# A nanobody against fungal thioredoxin, swap by swap

A tryptophan sits just ahead of the two active-site cysteines of thioredoxin, a small redox protein. Our target is a thioredoxin from Pezizomycotina, and our binder is a nanobody, numbered sequentially along its chain. Nothing here was measured: every structure and outcome comes from computational prediction.

Target sequence: MASSGVHNLQAHNSKADFDSARAETGTLMVVDFFATWCGPCKAIAPQVVKMSSTYPSARFYKIDVDEVPEVAQELSIRAMPTFVLFKDGQEVATVVGANPTALEAAIKQHV

Starting nanobody: QVQLVESGGGLVQAGGSLRLSCAASGFTSSPRVMAWYRQAPGKEREWVAAIRVGNGNTRYADSVKGRFTISRDNAKNTVYLQMNSLKPEDTAVYYCNVILAINESQPEFYWGQGTQVTVSA

This is the structural model for those sequences.
Amino acid sequence: MASSGVHNLQAHNSKADFDSARAETGTLMVVDFFATWCGPCKAIAPQVVKMSSTYPSARFYKIDVDEVPEVAQELSIRAMPTFVLFKDGQEVATVVGANPTALEAAIKQHV
Amino acid sequence: QVQLVESGGGLVQAGGSLRLSCAASGFTSSPRVMAWYRQAPGKEREWVAAIRVGNGNTRYADSVKGRFTISRDNAKNTVYLQMNSLKPEDTAVYYCNVILAINESQPEFYWGQGTQVTVSA
Repeated sequence: MASSGVHNLQAHNSKADFDSARAETGTLMVVDFFATWCGPCKAIAPQVVKMSSTYPSARFYKIDVDEVPEVAQELSIRAMPTFVLFKDGQEVATVVGANPTALEAAIKQHV
Repeated sequence: QVQLVESGGGLVQAGGSLRLSCAASGFTSSPRVMAWYRQAPGKEREWVAAIRVGNGNTRYADSVKGRFTISRDNAKNTVYLQMNSLKPEDTAVYYCNVILAINESQPEFYWGQGTQVTVSA
């Protein structure tokens, strides 16, 4: 059974945890890059939680760029929210901004 | 214009200490996170330590925990990296990094030019 809900990667070891989650094969990984000061991030969050229930075969994660800046820097996050989708370790899509329609379309395309 | 100026690098024997400084200026908003990264020859840049400005929380890469300490002087907008018990594998160019929120949706990442740290056996 695929995990539901949105997982917050922990500040300690978060780069290592991110790399491990990204390396898992067979399922779509959806990563929400956010910050607590980001209004649009807060506005879309309930819809992301709903999508995690709608697409239980996908793995949903969120990363606070202030808590885990090294992952945000690695992926060149320049606007928030930014959603980066991975499958089999490869980036397959990026959705910039609080656009739930575009995010859900990207998820449907890659699950 | 954001400027980051690193200093304090140099040559030191294994077991020694160095203190790096990064003076940051020209911010359009308050910094959110200040951090140190390093890049050894032939390797990818790696994160070393970070301090969150608002609450002072610090984080460290496993390879430096217990040996390195990141700290900040709020009044000077300066971040420090105290490096103790240095090992030859700590040899790298060390980069200062700052994250700003330029509005409620946009972070901006700024980098210094780097300072060389060389640890001899």

That tryptophan is the target's W37. Each round makes one swap in the parent sequence, the best design so far.

## N to V at position 103

The starting nanobody has no reliable pose, so we cannot assign contacts to N103 in CDR3. Should we expect valine to boost binding? No, expect a decline. The pose remains uncertain, leaving no structural explanation, and the parent sequence stays.

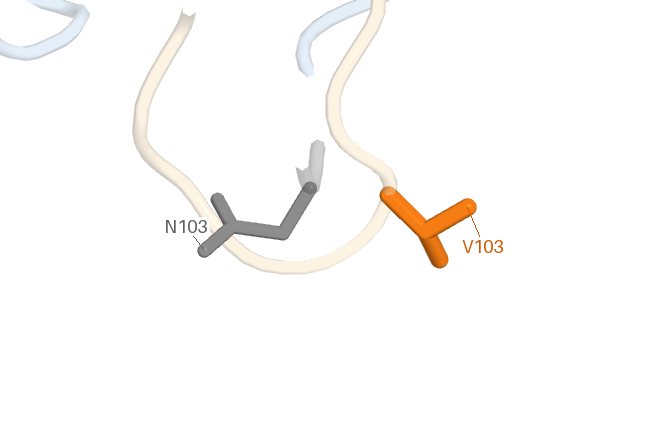
N to V at 103, with no target residue near enough to draw; close-ups show old side chains in gray, new ones in orange and target residues in blue. These views use one predicted model apiece and draw its polar contacts as dashes; the text follows the consensus of the predictions, so the two can differ.

## I to L at position 99

I99, also in CDR3, likewise has no dependable contacts. Is leucine a predicted downgrade? No, a large upgrade, and we carry it forward. A confident pose emerges, with L99 against target V65. Moving the side chain's branch away from the backbone probably suits this hydrophobic spot.

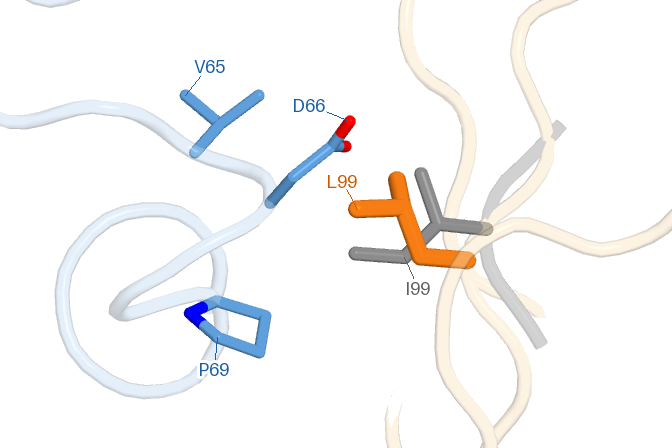
I to L at 99, with target V65, D66 and P69.

## R to L at position 32

In CDR1, R32 lies against target W37 and D66, forming a salt bridge with the latter. Does leucine disrupt the modelled association? Yes, it does. L32 touches both residues but cannot pair with the aspartate's charge, the likely cost.

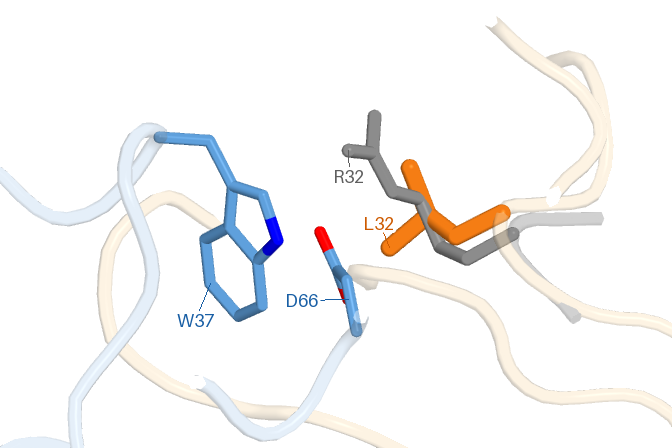
R to L at 32, with target W37 and D66.

## S to T at position 105

S105 in CDR3 makes a backbone-to-backbone hydrogen bond with target M80. Is predicted binding gained or reduced with threonine? Gained, and T105 joins the parent sequence. The bond persists, T105 now meets target P40, and binder E104 gains a hydrogen bond to the backbone of target G39. The added methyl plausibly makes a snugger fit.

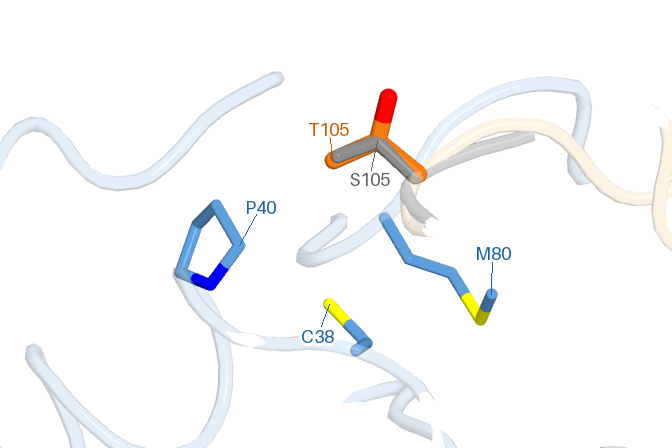
S to T at 105, with target C38, P40 and M80.

## F to S at position 109

F109 in CDR3 covers P69, A72 and Q73 on a target helix. Is serine deleterious to predicted binding? Yes, severely. S109 hydrogen-bonds to Q73 and binder P107 reaches target W37, while binder E104 loses its bond to G39. One polar contact seems a poor substitute for a broad ring.

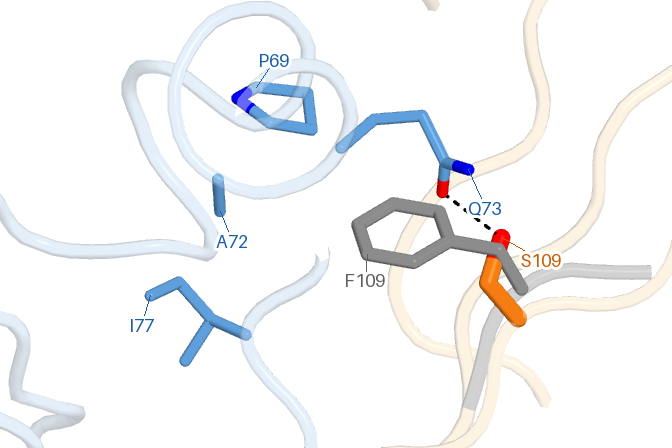
F to S at 109, with target P69, A72, Q73 and I77.

## R to I at position 32

R32 still rests on target W37 and pairs with D66. Does isoleucine make the modelled association less stable? Yes, much less. I32 touches both, but the salt bridge goes, as does binder E104's bond to G39. Two hydrophobic replacements now suggest that the charge matters.

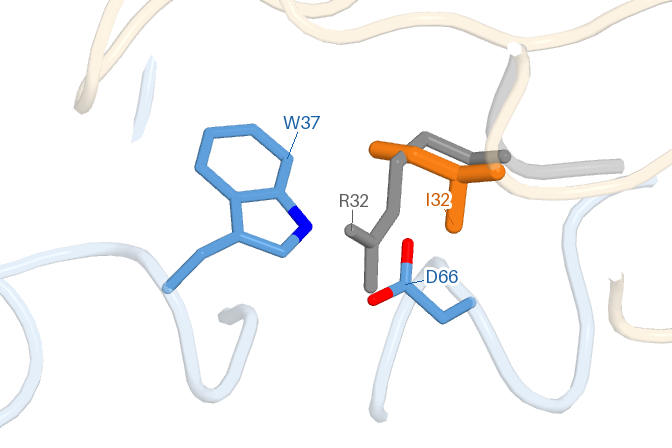
R to I at 32, with target W37 and D66.

## V to N at position 33

V33 in CDR1 sits against target D66 and P69. Should we expect asparagine to boost binding? No, a decline is likely. N33 keeps P69 and hydrogen-bonds to D66's backbone, and binder R52 gains contact with target E67. Despite these additions, the longer amide may fit less well than compact valine.

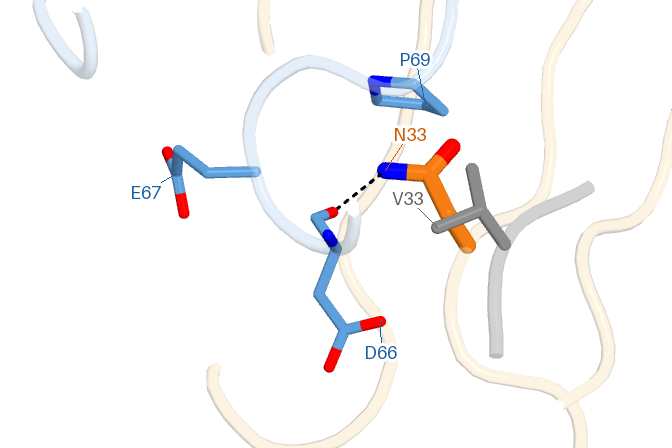
V to N at 33, with target D66, E67 and P69.

## T to H at position 105

T105 touches target P40 and bonds to M80 through the backbone. Should histidine count as a predicted downgrade? Yes, a downgrade. Both contacts survive, though binder E104's bond to G39 does not. The bulkier ring may nudge the loop out of place.

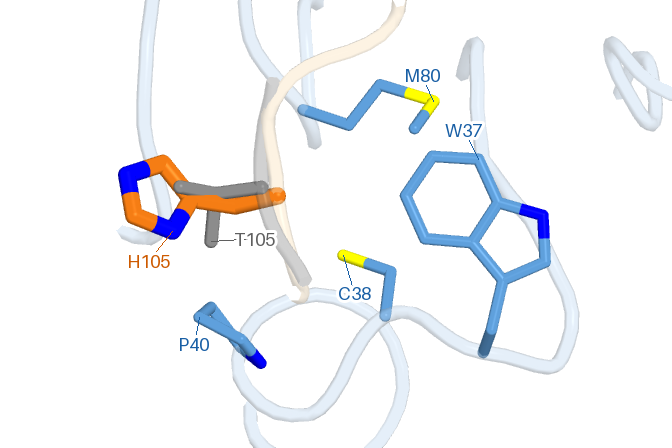
T to H at 105, with target W37, C38, P40 and M80.

## F to M at position 109

F109 spans target P69, A72 and Q73. Does methionine disrupt the computed association? Yes, association suffers. M109 retains P69 and Q73 but misses A72. Binder P107 picks up target W37, while binder V33 leaves P69 and R52 loses its salt bridge to D66. A flexible hydrophobic chain apparently cannot replace the flat ring.

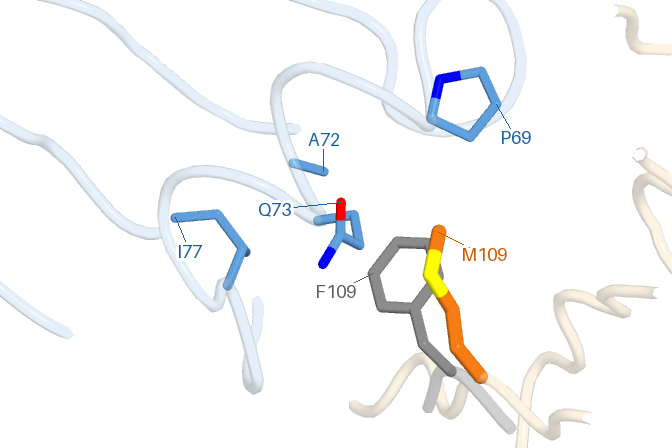
F to M at 109, with target P69, A72, Q73 and I77.

## N to V at position 103, with L99 and T105

With a pose available, we can see N103 just grazing target W37. Is predicted binding gained or reduced with valine? Greatly reduced. V103 grazes W37 too, so the contacts offer no explanation. Perhaps asparagine supports a loop shape that valine disfavors.

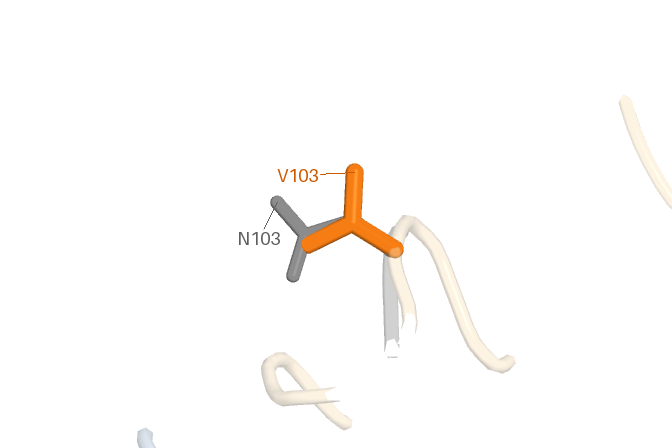
N to V at 103, with no target residue close enough to appear.

## L to V at position 99

L99 leans on target V65. Is valine deleterious to modelled binding? Yes, strongly. V99 touches target P69 instead. Like the original isoleucine, valine branches right beside the backbone, which suggests that reaching V65 takes leucine's shape.

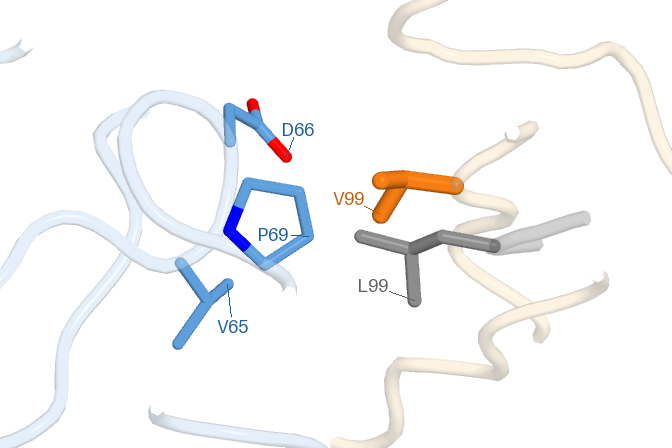
L to V at 99, with target V65, D66 and P69.

## E to P at position 104

E104 in CDR3 hydrogen-bonds to the backbone of target G39 and lies against P40. Does proline make the predicted association less stable? Yes, stability falls. P104 only brushes target W37 and C38. Proline restricts the backbone and has no amide hydrogen, so it may distort the loop.

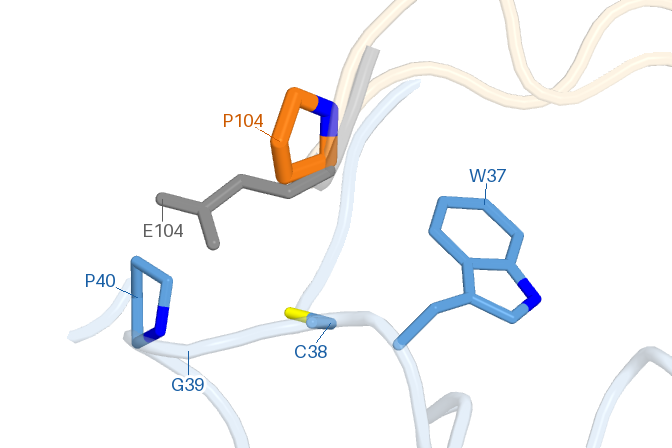
E to P at 104, with target W37, C38, G39 and P40.

## P to I at position 107

P107 in CDR3 lies along target I77, R78, A79 and M80. Should we expect isoleucine to boost binding? Yes, a boost is likely, and I107 enters the parent sequence. It gives up A79 but adds target W37 and V65, plus a backbone-to-backbone hydrogen bond with R78, which also gains a salt bridge from binder E108. Isoleucine probably helps twice, filling a hydrophobic patch and supplying the backbone NH that proline lacks.

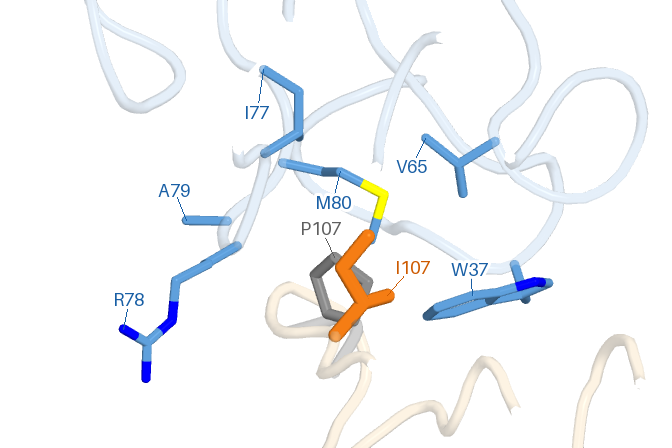
P to I at 107, with target W37, V65, I77, R78, A79 and M80.

## F to S at position 109, with I107

In this parent sequence, F109 still covers target P69, A72 and Q73. Is serine a predicted downgrade here? Yes, though a milder one than before. S109 again hydrogen-bonds to Q73, and binder L99 loses target V65. The ring may also help seat neighboring parts of CDR3.

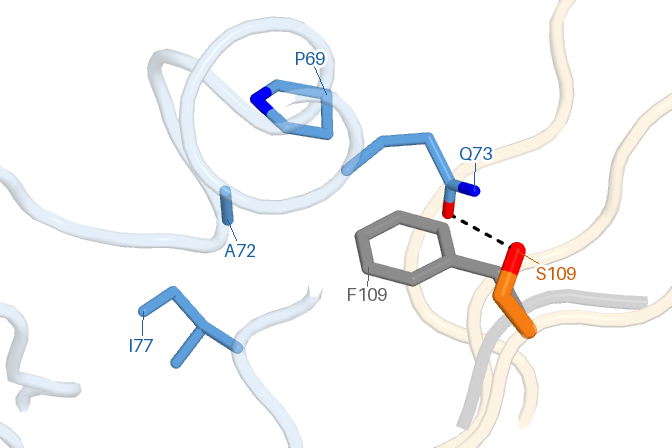
F to S at 109, with target P69, A72, Q73 and I77.

## Q to R at position 106

Q106 in CDR3 skims target W37, R78, A79 and M80. Does arginine disrupt the modelled association? No, association is essentially unaffected, so Q106 stays. R106 hydrogen-bonds to R78's backbone and rests on A79. These contacts bring no evident benefit, perhaps because they must compete with water.

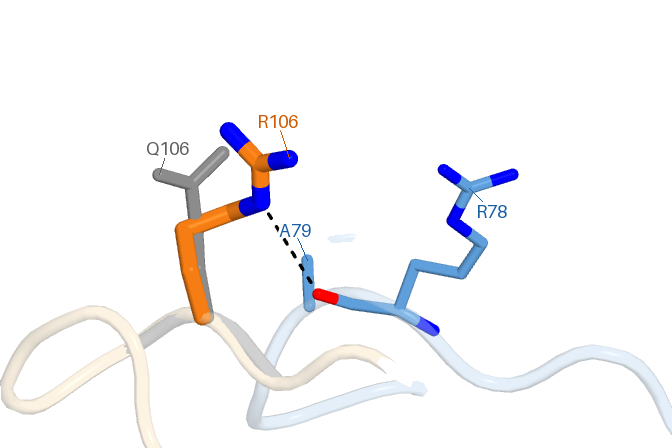
Q to R at 106, with target R78 and A79.

## E to Q at position 104

E104 still bonds to target G39 and touches P40. Is predicted binding gained or reduced with glutamine? Neither; it is about unchanged, and we keep E104. Q104 makes only glancing contact with target W37, C38, G39 and M80, suggesting that the charge and hydrogen bond are dispensable.

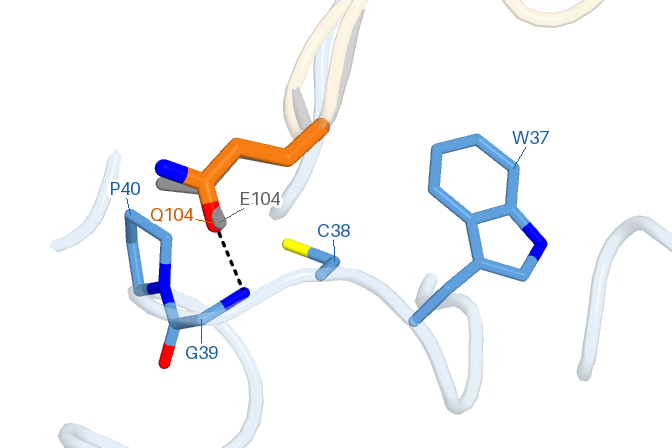
E to Q at 104, with target W37, C38, G39 and P40.

## V to L at position 33

V33 nestles against target D66 and P69. Is leucine deleterious to computed binding? Yes, markedly. L33 keeps only P69, and binder L99 comes away from target V65. Since polar asparagine also fared worse, size and shape seem to matter here more than polarity.

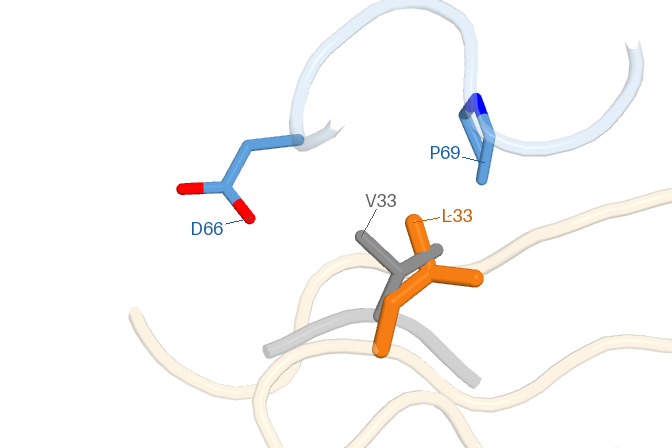
V to L at 33, with target D66 and P69.

## E to S at position 104

E104 holds its bond to target G39 and its contact with P40. Does serine make the predicted association less stable? No, stability is about the same, and the parent sequence stands. S104 merely brushes target W37, C38 and G39. This supports the inference that proline's drawback was its backbone.

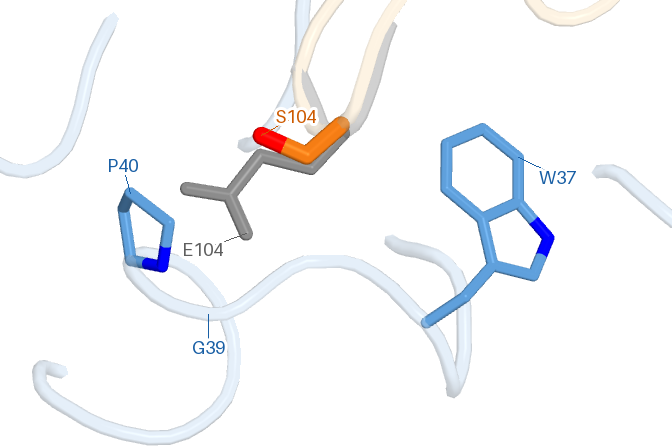
E to S at 104, with target W37, G39 and P40.

## What this target wants

The best design carries I to L at position 99, S to T at position 105 and P to I at position 107. It has a confident modelled interface and is predicted to bind far better than the start.

Final nanobody: QVQLVESGGGLVQAGGSLRLSCAASGFTSSPRVMAWYRQAPGKEREWVAAIRVGNGNTRYADSVKGRFTISRDNAKNTVYLQMNSLKPEDTAVYYCNVLLAINETQIEFYWGQGTQVTVSA

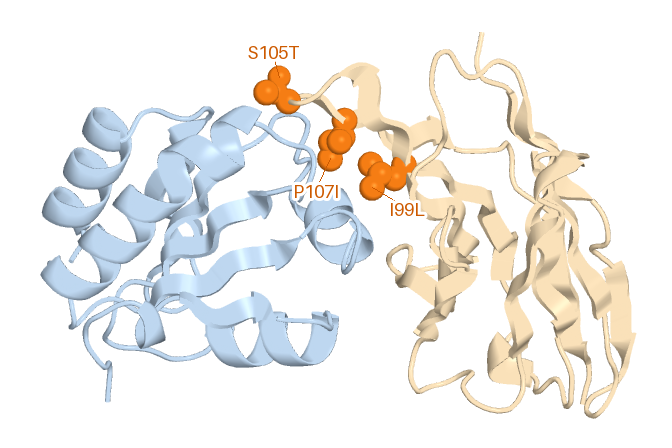
The whole final complex, with the target pale blue, the binder pale orange and side chains that differ from the start as orange spheres.

The predictions favor a CDR3 with well-fitted hydrophobic side chains: leucine at 99 for target V65, isoleucine at 107 for the patch around W37, V65, I77 and M80, and phenylalanine at 109 over P69, A72 and Q73. Compact threonine suits 105, beside target P40, and backbone bonds from 105 and 107 tie the loop to M80 and R78.

In CDR1, they favor small valine at 33 and a positive charge at 32 for target D66. The model also pairs binder R52 and R59 with the acidic D66, E67 and E70, and sets framework Y37, W47 and W111 against the target's helix, although no round varied these residues.

Binder position 104 tolerates glutamine or serine, and 106 tolerates arginine. The predictions advise against hydrophobic replacements for R32, longer side chains at 33, branching beside the backbone at 99, valine at 103, proline at 104, histidine at 105 and giving up the ring at 109.